The target is a FecR protein domain-containing protein from unclassified Acidobacteriota.

Target sequence: MTSIQPATVPSAAVLSTWQSHTWDNGISLTQVSALDRVFVRTRNSLYEIIVSSPASGDVLVRGGEFFPEFTSARVAGATLGGSFLKLRSIHVGFRLELSLGQSFVLTSPVERIDVATDVSVSG

Starting nanobody, numbered sequentially along the chain: QVQLQESGGGLVQAGGSLRLSCAASGGISGILVMAWFRQAPGKAREFAAGIRLTTGYTDYEDSVKGRFTISRDNAKNTMYLQMNSLKPEDTAVYYCAASRTISDDGDFGESGFSYWGKGTQVTVSS

Modelled complex:
């Protein structure tokens, strides 16, 4: 396919477009194992994420200007900057929202996601 | 619960200087970004200057670059706007704004700010 298509995303203002979206270009944290590394390339930055608890979305994150050292955070989800959030997930074409207690970091749109599994023996 | 209080506005002749202050109080834990917006008579409110509290990164609207300087006193939870070489076009109500959300694309858009002061009037006479 030689198509140069804009990223397909739902409307930030229209819930039904979120319900009908296929969500097939990303990951849910329930799909990864504890201690997996997730590399998230955004338009502006690279984030390295170590998944501490897949069920809760707790992670250690390093990268970009906000995280010079690994910092405890939670993956809140994928968003377009409005009210709607795809919980506990990271998707190409969306911004990643990370929560840090009462604060939030919102990345530029995600362009690439790479998952590296910590393959210890018998793992 | 975050409360923002501006001060330092007033009447000044063109070419003069003013320093605005914004004191933040209340539940200020987790504020990551602060900014100044201004609204001239008959115009929409617009971004003037912003600062990311985590890194000290600053940005300015083009017409104020080189004349305005935003800064912060971390110990006092106070943000400042030093305004030099003031022009009549700088006449506006200046608003302090704050957010617990920060973005890595450097956007200081008005809709990203949840907490606003009541504003302070700056009038620059010719």
């Amino acid at each position: 396919m030689t198509s140069i298509q804009p990223a397909t995303v739902p409307s930030a203002a229209v819930l039904s477009t979120w319900q009908s979206h296929t969500w097939d270009n990303g990951i849910s944290l329930t799909q990864v194992s504890a201690l997996d590394r997730v590399f998230v390339r955004t338009r502006n930055s690279l984030y390295e994420i170590i998944v501490s608890s897949p069920a809760s979305g707790d992670v250690l994150v390093r990268g970009g200007e906000f995280f010079p050292e690994f910092t405890s955070a939670r993956v809140a989800g994928a968003t377009l900057g409005g009210s709607f959030l795809k919980l506990r997930s990271i998707h190409v074409g969306f911004r990643l929202e990370l929560s840090l207690g009462q604060s939030f970091v919102l990345t530029s749109p995600v362009e690439r996601i790479d998952v590296a599994t910590d393959v210890s023996v018998s793992g | 619960q975050v409360q923002l209080q501006e001060s330092g506005g007033g009447l000044v002749q063109a070419g003069g200087s003013l320093r605005l202050s914004c004191a933040a109080s209340g539940g200020i834990s987790g504020i990551l970004v602060m900014a100044w917006f201004r609204q001239a008579p008959g115009k929409a409110r617009e971004f003037a200057a912003g600062i990311r509290l985590t890194t000290g990164y600053t940005d300015y609207e083009d017409s104020v670059k080189g004349r305005f300087t935003i800064s912060r006193d971390n110990a006092k939870n106070t943000m400042y706007l030093q305004m030099n070489s003031l022009k009549p076009e700088d006449t506006a109500v200046y608003y302090c704004a704050a957010s617990r959300t920060i973005s890595d694309d450097g956007d200081f858009g008005e809709s990203g700010f949840s907490y606003w002061g009541k504003g302070t009037q700056v009038t620059v006479s010719s």

All structures and binding outcomes described here come from computational prediction rather than measurement.

## Candidate 1: Thr54Arg

Thr54Arg replaces a residue in the binder's CDR2 that has no persistent contact with the target. The edit is predicted to be neutral and is not kept. Arginine also finds no lasting partner, which probably explains the result, although binder Asp104 gains packing against target Tyr47.

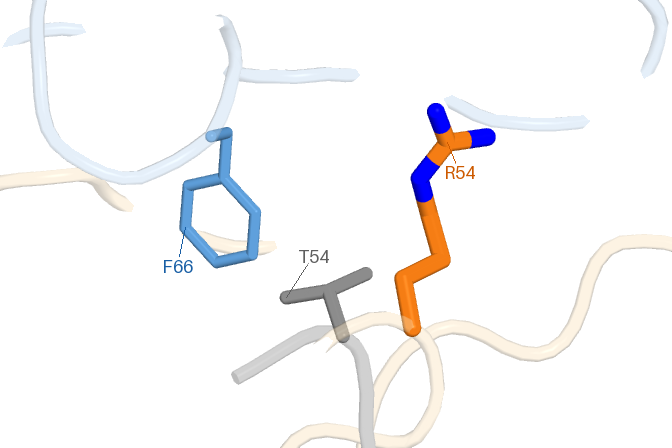
Thr54Arg near target Phe66, with the old side chain in gray, the new one in orange and the target residue in blue. Here and below, any dashes link polar atoms that lie close in one sampled model; some don't hold up in repeat predictions, and the text doesn't count them.

## Candidate 2: Arg100Trp

Arg100Trp alters a CDR3 residue that lies against target Gln102 and forms a main-chain hydrogen bond with target Phe104. Predicted affinity falls, and Arg100 stays. The complex cannot be modelled reliably, so the structural cause is unclear.

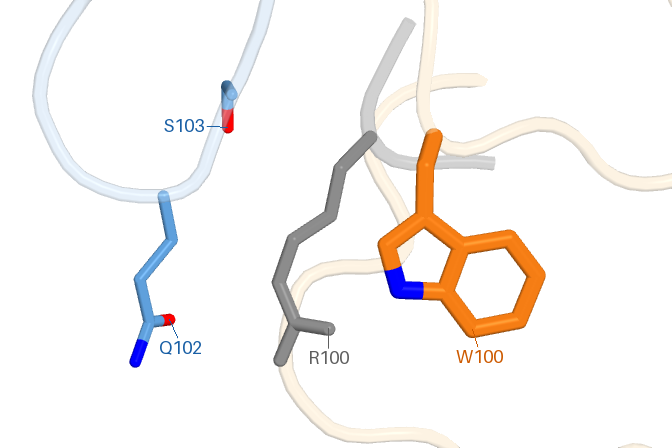
Arg100Trp beside target Gln102 and Ser103.

## Candidate 3: Thr101Ser

In CDR3, Thr101 rests against target Phe104, and Thr101Ser removes its methyl group. This candidate is a poorer predicted binder than the starting design and is set aside. Its placement on the target is uncertain, so reduced packing on the aromatic ring is only a possible explanation.

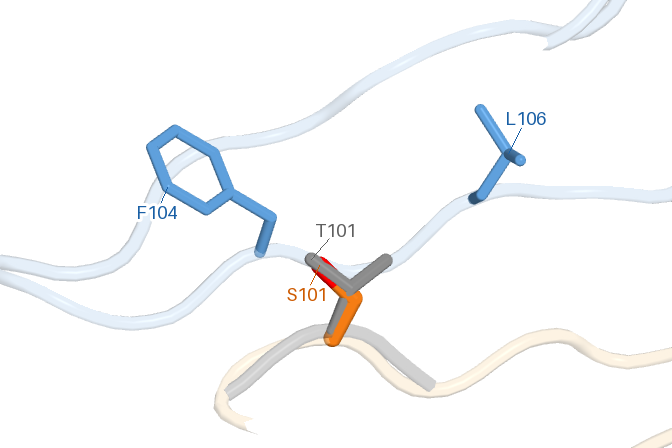
Thr101Ser with target Phe104 and Leu106.

## Candidate 4: Ile102Val

Ile102Val shortens a CDR3 side chain that touches target Phe66 and Val105, at a position whose backbone pairs with that of target Phe104 and Leu106. The predicted effect is positive, and this becomes the best design so far. Valine keeps all the same contacts, so they do not explain the gain. A subtly better fit of its branched side chain is one possibility.

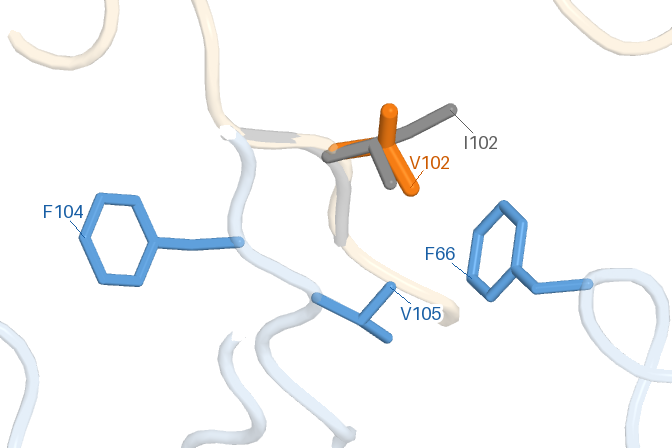
Ile102Val among target Phe66, Phe104 and Val105.

## Candidate 5: Thr101His and Asp105Glu

Two CDR3 edits come together: Thr101His, at the contact with target Phe104, and Asp105Glu, which lengthens the acid that forms a salt bridge with target Arg95. The candidate is predicted to bind much more weakly than the best design so far, and neither edit is kept. No dependable binding mode emerges, and the loss cannot be assigned to either edit alone.

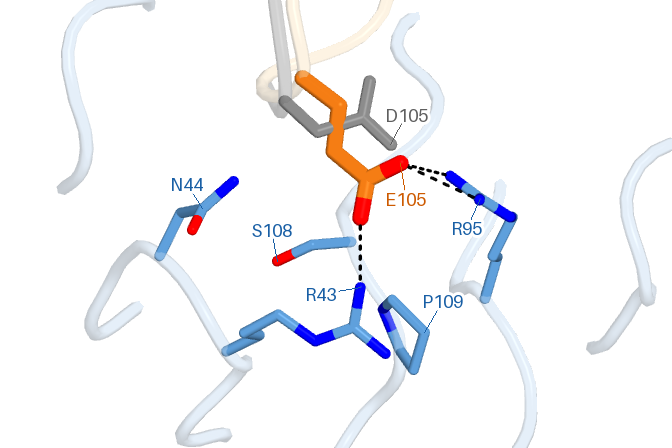
Asp105Glu with target Arg43, Asn44, Arg95, Ser108 and Pro109.

## Candidate 6: Val102Met

Val102Met puts a longer, flexible side chain where the binder's valine meets target Phe66 and Val105. The edit is predicted to be deleterious, so valine is retained. Methionine preserves the backbone bonds and the Phe66 contact but no longer packs against Val105. Losing that hydrophobic contact may account for the decline.

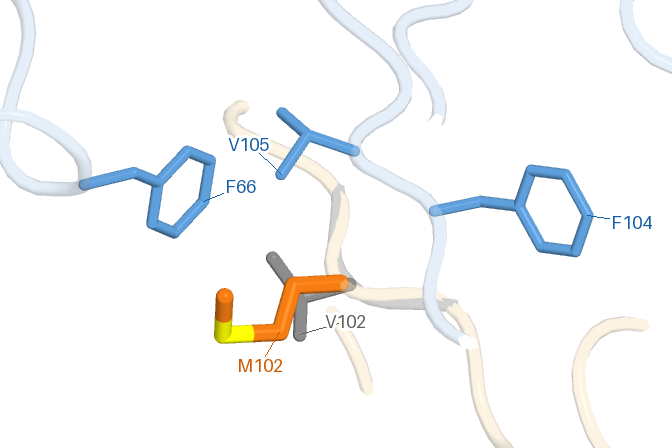
Val102Met beside target Phe66, Phe104 and Val105.

## Candidate 7: Asp104Glu

Asp104Glu extends a CDR3 acid by one methylene. The aspartate hydrogen-bonds to target Tyr47 and Ser108, lies against target Phe66, Thr107 and Ser108, and bonds through its backbone to target Asn44 and Leu106. Predicted affinity rises, and Glu104 joins Val102 in the best design so far.

Glutamate adds hydrogen bonds to target Thr42 and Ser45, including the Ser45 backbone, and keeps those to Tyr47, Leu106 and Ser108. Its packing shifts from Phe66 to Asn44 and Tyr47. The extra reach probably seats the carboxylate better among these polar groups, outweighing the loss of the Asn44 bond and of a bond from binder Ser103 to the target Leu106 backbone.

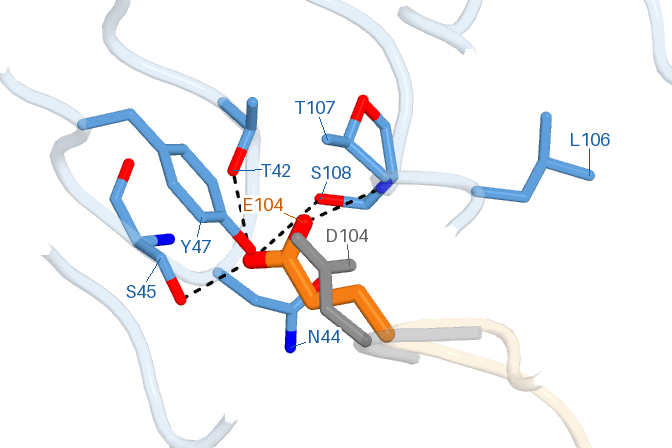
Asp104Glu among target Thr42, Asn44, Ser45, Tyr47 and Ser108.

## Candidate 8: Glu104Gln

Glu104Gln substitutes an amide for the binder carboxylate that bonds to target Thr42, Ser45, Tyr47 and Ser108. The predicted effect is strongly negative, and glutamate stays. There is no trustworthy model of the new contacts. Because glutamine is similar in size, the site probably favors a charged group with two accepting oxygens.

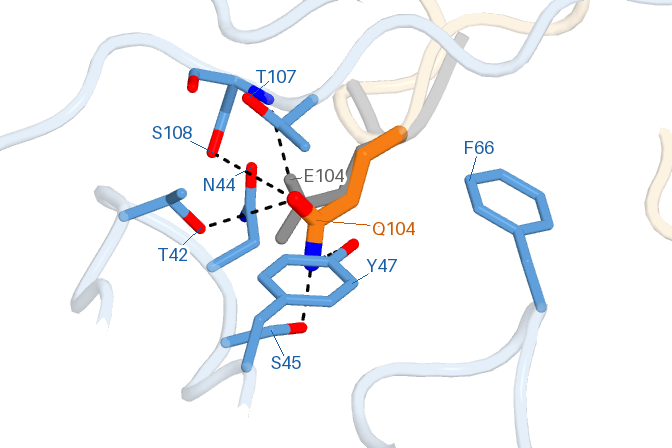
Glu104Gln with target Thr42, Asn44, Ser45, Tyr47 and Ser108.

## Candidate 9: Val102Met and Glu104Gln

This candidate combines Val102Met, at the contact with target Phe66 and Val105, with Glu104Gln, in the hydrogen-bond network around target Ser45 and Tyr47. It is a far poorer predicted binder than the best design so far and is dropped. The binder cannot be placed with confidence. Each edit is unfavorable alone, and neither appears to compensate for the other.

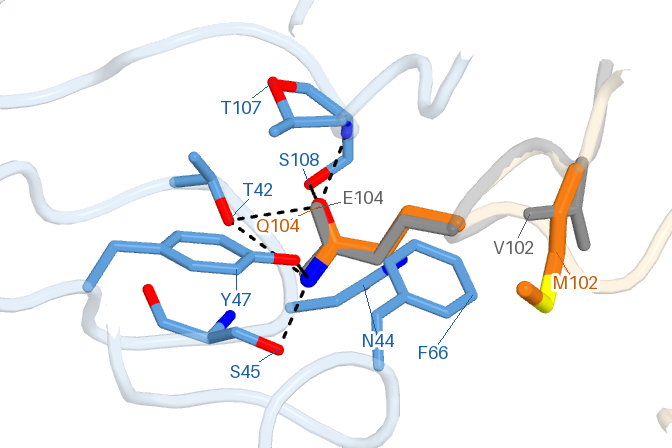
Glu104Gln and Val102Met with target Thr42, Ser45, Tyr47, Phe66 and Ser108.

## Candidate 10: Asp105Pro

Asp105Pro replaces the binder acid that pairs with target Arg95 and lies against target Ser108. Predicted affinity falls sharply, and the edit is discarded. Proline only grazes target Asn44 and Ser108. Neighboring binder Glu104 gains main-chain bonds to target Arg95 and Ser108 but loses its bond to the target Ser45 backbone. The missing salt bridge is a likely cause, perhaps compounded by proline's constraint on the loop.

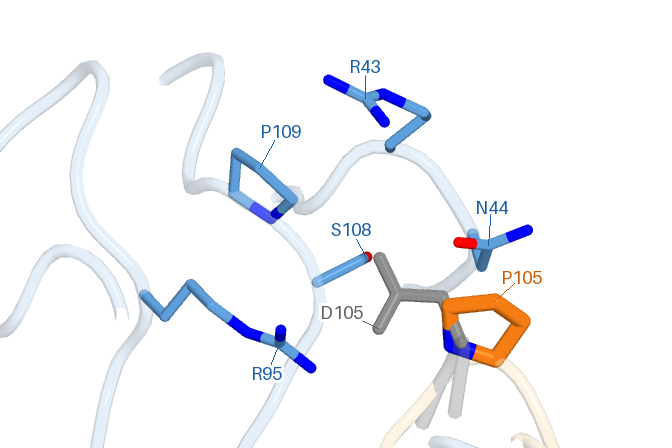
Asp105Pro near target Asn44, Arg95 and Ser108.

## Candidate 11: Glu104Phe

Glu104Phe places an aromatic ring where the binder's glutamate engages the hydroxyls of target Thr42, Ser45, Tyr47 and Ser108. The edit is predicted to be highly deleterious and is not carried forward. The nanobody docks differently, with the ring against target Arg95 and Leu106. A bulky side chain unable to make those hydrogen bonds seems poorly suited to the polar site.

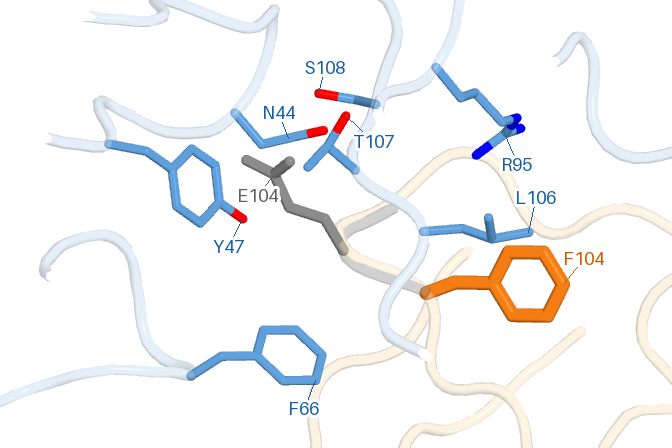
Glu104Phe with target Asn44, Tyr47, Arg95, Leu106 and Ser108.

## Candidate 12: Asp105Thr

Asp105Thr exchanges the binder acid that contacts target Arg95 and Ser108 for a small, uncharged polar residue. The candidate is predicted to bind far more weakly, so Asp105 remains. Threonine still rests against Ser108 but cannot form the salt bridge. Together with the proline result, this suggests that the charge pairing with Arg95 is the main contribution of this position.

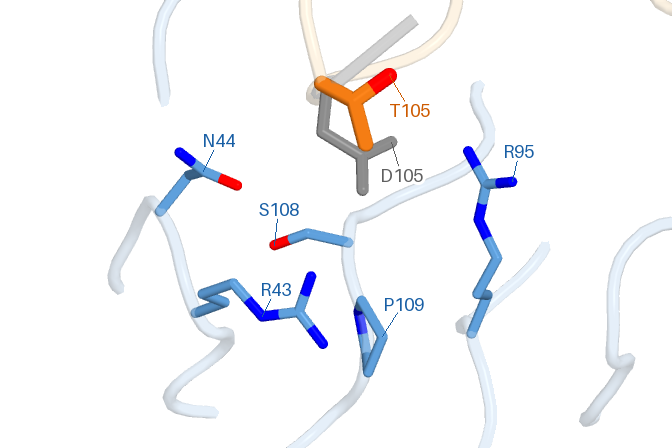
Asp105Thr beside target Asn44, Arg95 and Ser108.

## Candidate 13: Thr54Arg and Val102Trp

Thr54Arg changes a CDR2 residue that now just brushes target Phe66, while Val102Trp enlarges the CDR3 residue touching target Phe66 and Val105. This candidate is predicted to bind more tightly, and both edits enter the best design so far.

Tryptophan retains valine's packing and backbone bonds and also reaches target Glu65. Binder Arg54 lies against Phe66 and hydrogen-bonds to its backbone, and Leu32 in CDR1 gains contact with Phe66 too. All three binder loops thus meet at one aromatic residue, which may bury it more fully. Thr54Arg alone is neutral in the starting design, hinting that the gain needs tryptophan, but this comparison does not separate the edits.

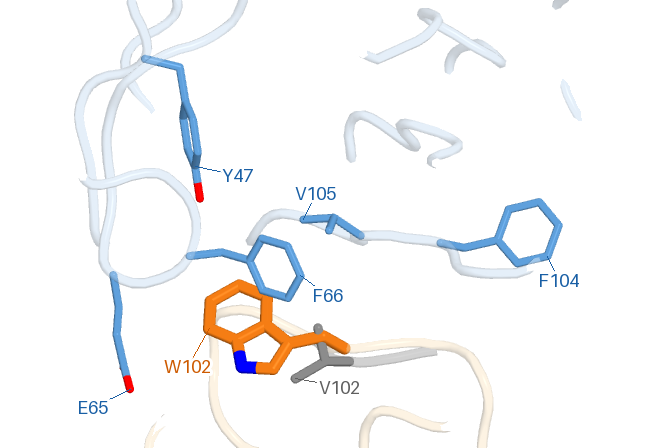
Val102Trp among target Tyr47, Glu65, Phe66, Phe104 and Val105.

## Candidate 14: Arg52Lys

Arg52Lys keeps the positive charge of a CDR2 residue that forms a salt bridge with target Glu65. Predicted affinity is essentially unchanged, and Arg52 is retained. Lysine makes no stable contact with the target, so this salt bridge appears to contribute little, unlike the one to target Arg95.

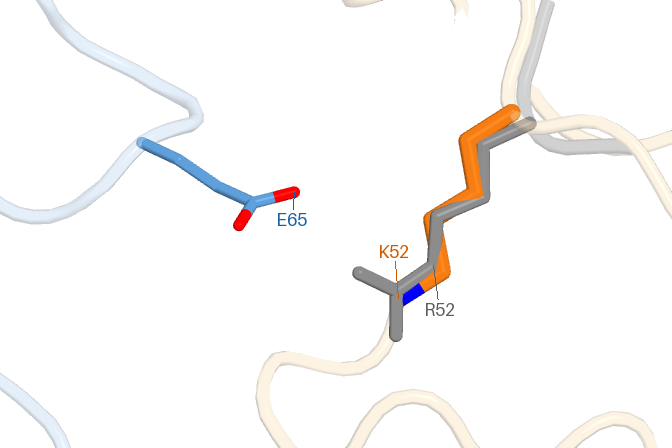
Arg52Lys near target Glu65.

## Candidate 15: Thr101Tyr and Trp102Phe

Thr101Tyr adds a ring at the binder's contact with target Phe104, and Trp102Phe shrinks the aromatic group lying against target Glu65, Phe66 and Val105. The predicted effect is large and negative, and both edits are dropped. Tyrosine touches target Phe104 and Leu106, while phenylalanine keeps the backbone bonds but packs only against Phe66. Lost contact with Glu65 and Val105 could be responsible, although a penalty from tyrosine cannot be excluded.

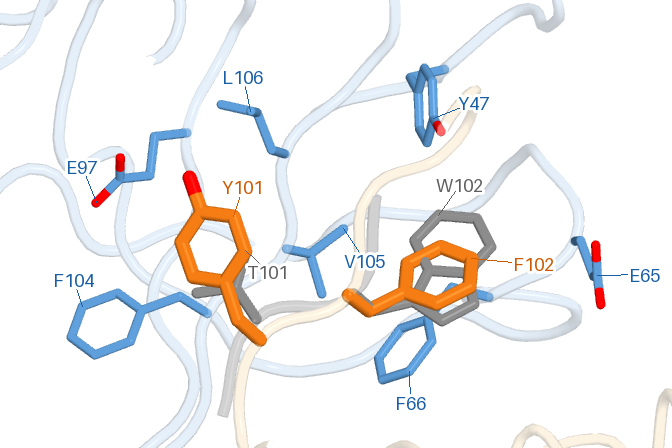
Trp102Phe and Thr101Tyr with target Glu65, Phe66, Phe104, Val105 and Leu106.

## Candidate 16: Gly106Pro

Gly106Pro restricts the CDR3 backbone at a residue with no lasting target contact. The edit is predicted to be neutral, and glycine stays. Proline likewise remains off the target, and a new hydrogen bond between binder Asp105 and target Asn44 brings no evident benefit. The position probably tolerates the change because it lies outside the contact surface.

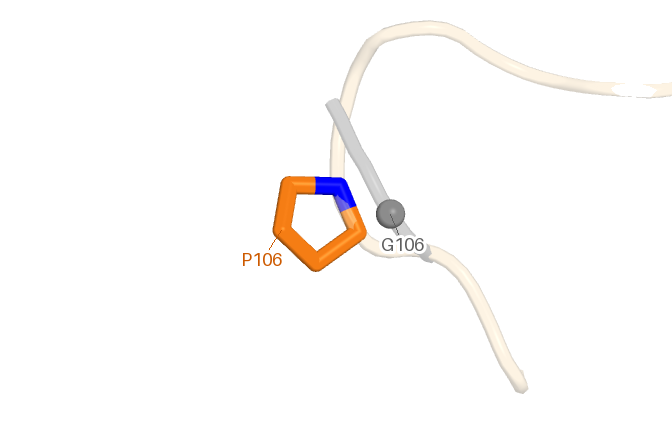
Gly106Pro, with no target residue close enough to be drawn.

## Candidate 17: Trp102Ile

Trp102Ile restores the starting residue where the binder's tryptophan spans target Glu65, Phe66 and Val105. Predicted affinity falls steeply, and tryptophan is kept. Isoleucine maintains the backbone bonds and touches Phe66 and Val105, but it misses Glu65, and binder Leu32 and Arg54 both lose their packing against Phe66. This single edit isolates the importance of tryptophan when Arg54 is present, and suggests that the indole also helps position the other loops.

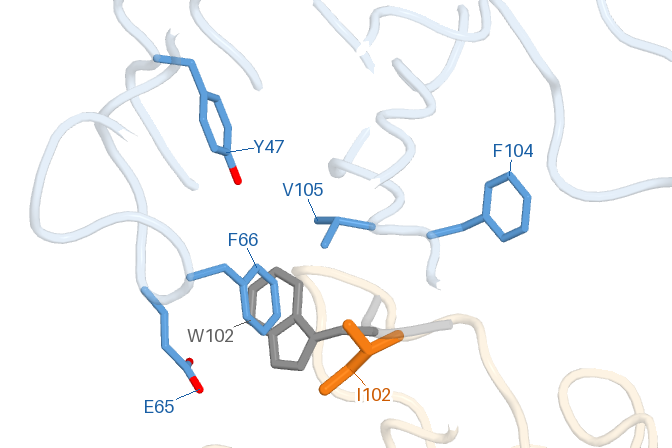
Trp102Ile among target Tyr47, Glu65, Phe66, Phe104 and Val105.

## Overall design and target preferences

The best design overall carries Thr54Arg, Ile102Trp and Asp104Glu. It is a far better predicted binder than the starting nanobody, and its interface is modelled with confidence.

Final sequence: QVQLQESGGGLVQAGGSLRLSCAASGGISGILVMAWFRQAPGKAREFAAGIRLRTGYTDYEDSVKGRFTISRDNAKNTMYLQMNSLKPEDTAVYYCAASRTWSEDGDFGESGFSYWGKGTQVTVSS

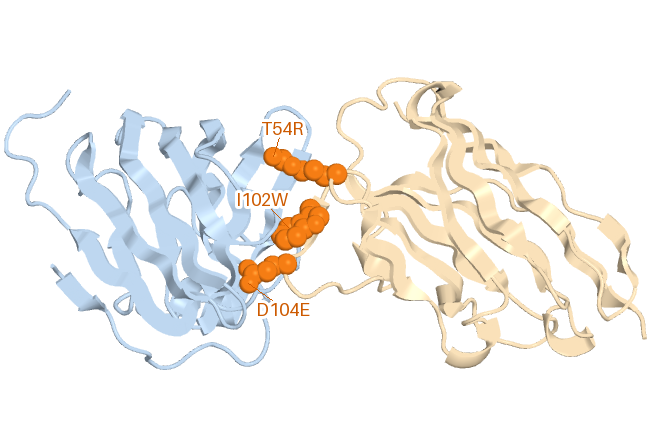
The final complex, with the target in pale blue, the binder in pale orange and the side chains that differ from the start as orange spheres.

The predictions favor a CDR3 whose main chain pairs with the target strand at Phe104 and Leu106, with three side chains carrying much of the interface. At binder position 102, they favor tryptophan across target Glu65, Phe66 and Val105, with binder Leu32 and Arg54 also gathered around Phe66. Size alone is an unreliable guide here, since valine outperforms both isoleucine and methionine. Binder position 104 does best with glutamate, which reaches the hydroxyls of target Thr42, Ser45, Tyr47 and Ser108. Binder position 105 does best with aspartate opposite target Arg95.

The predictions also favor keeping binder Arg100 and Thr101, and they tolerate lysine at binder position 52 and proline at 106. They disfavor replacing Trp102 with isoleucine and removing either negative charge, whether by glutamine or phenylalanine at binder position 104 or by proline or threonine at 105.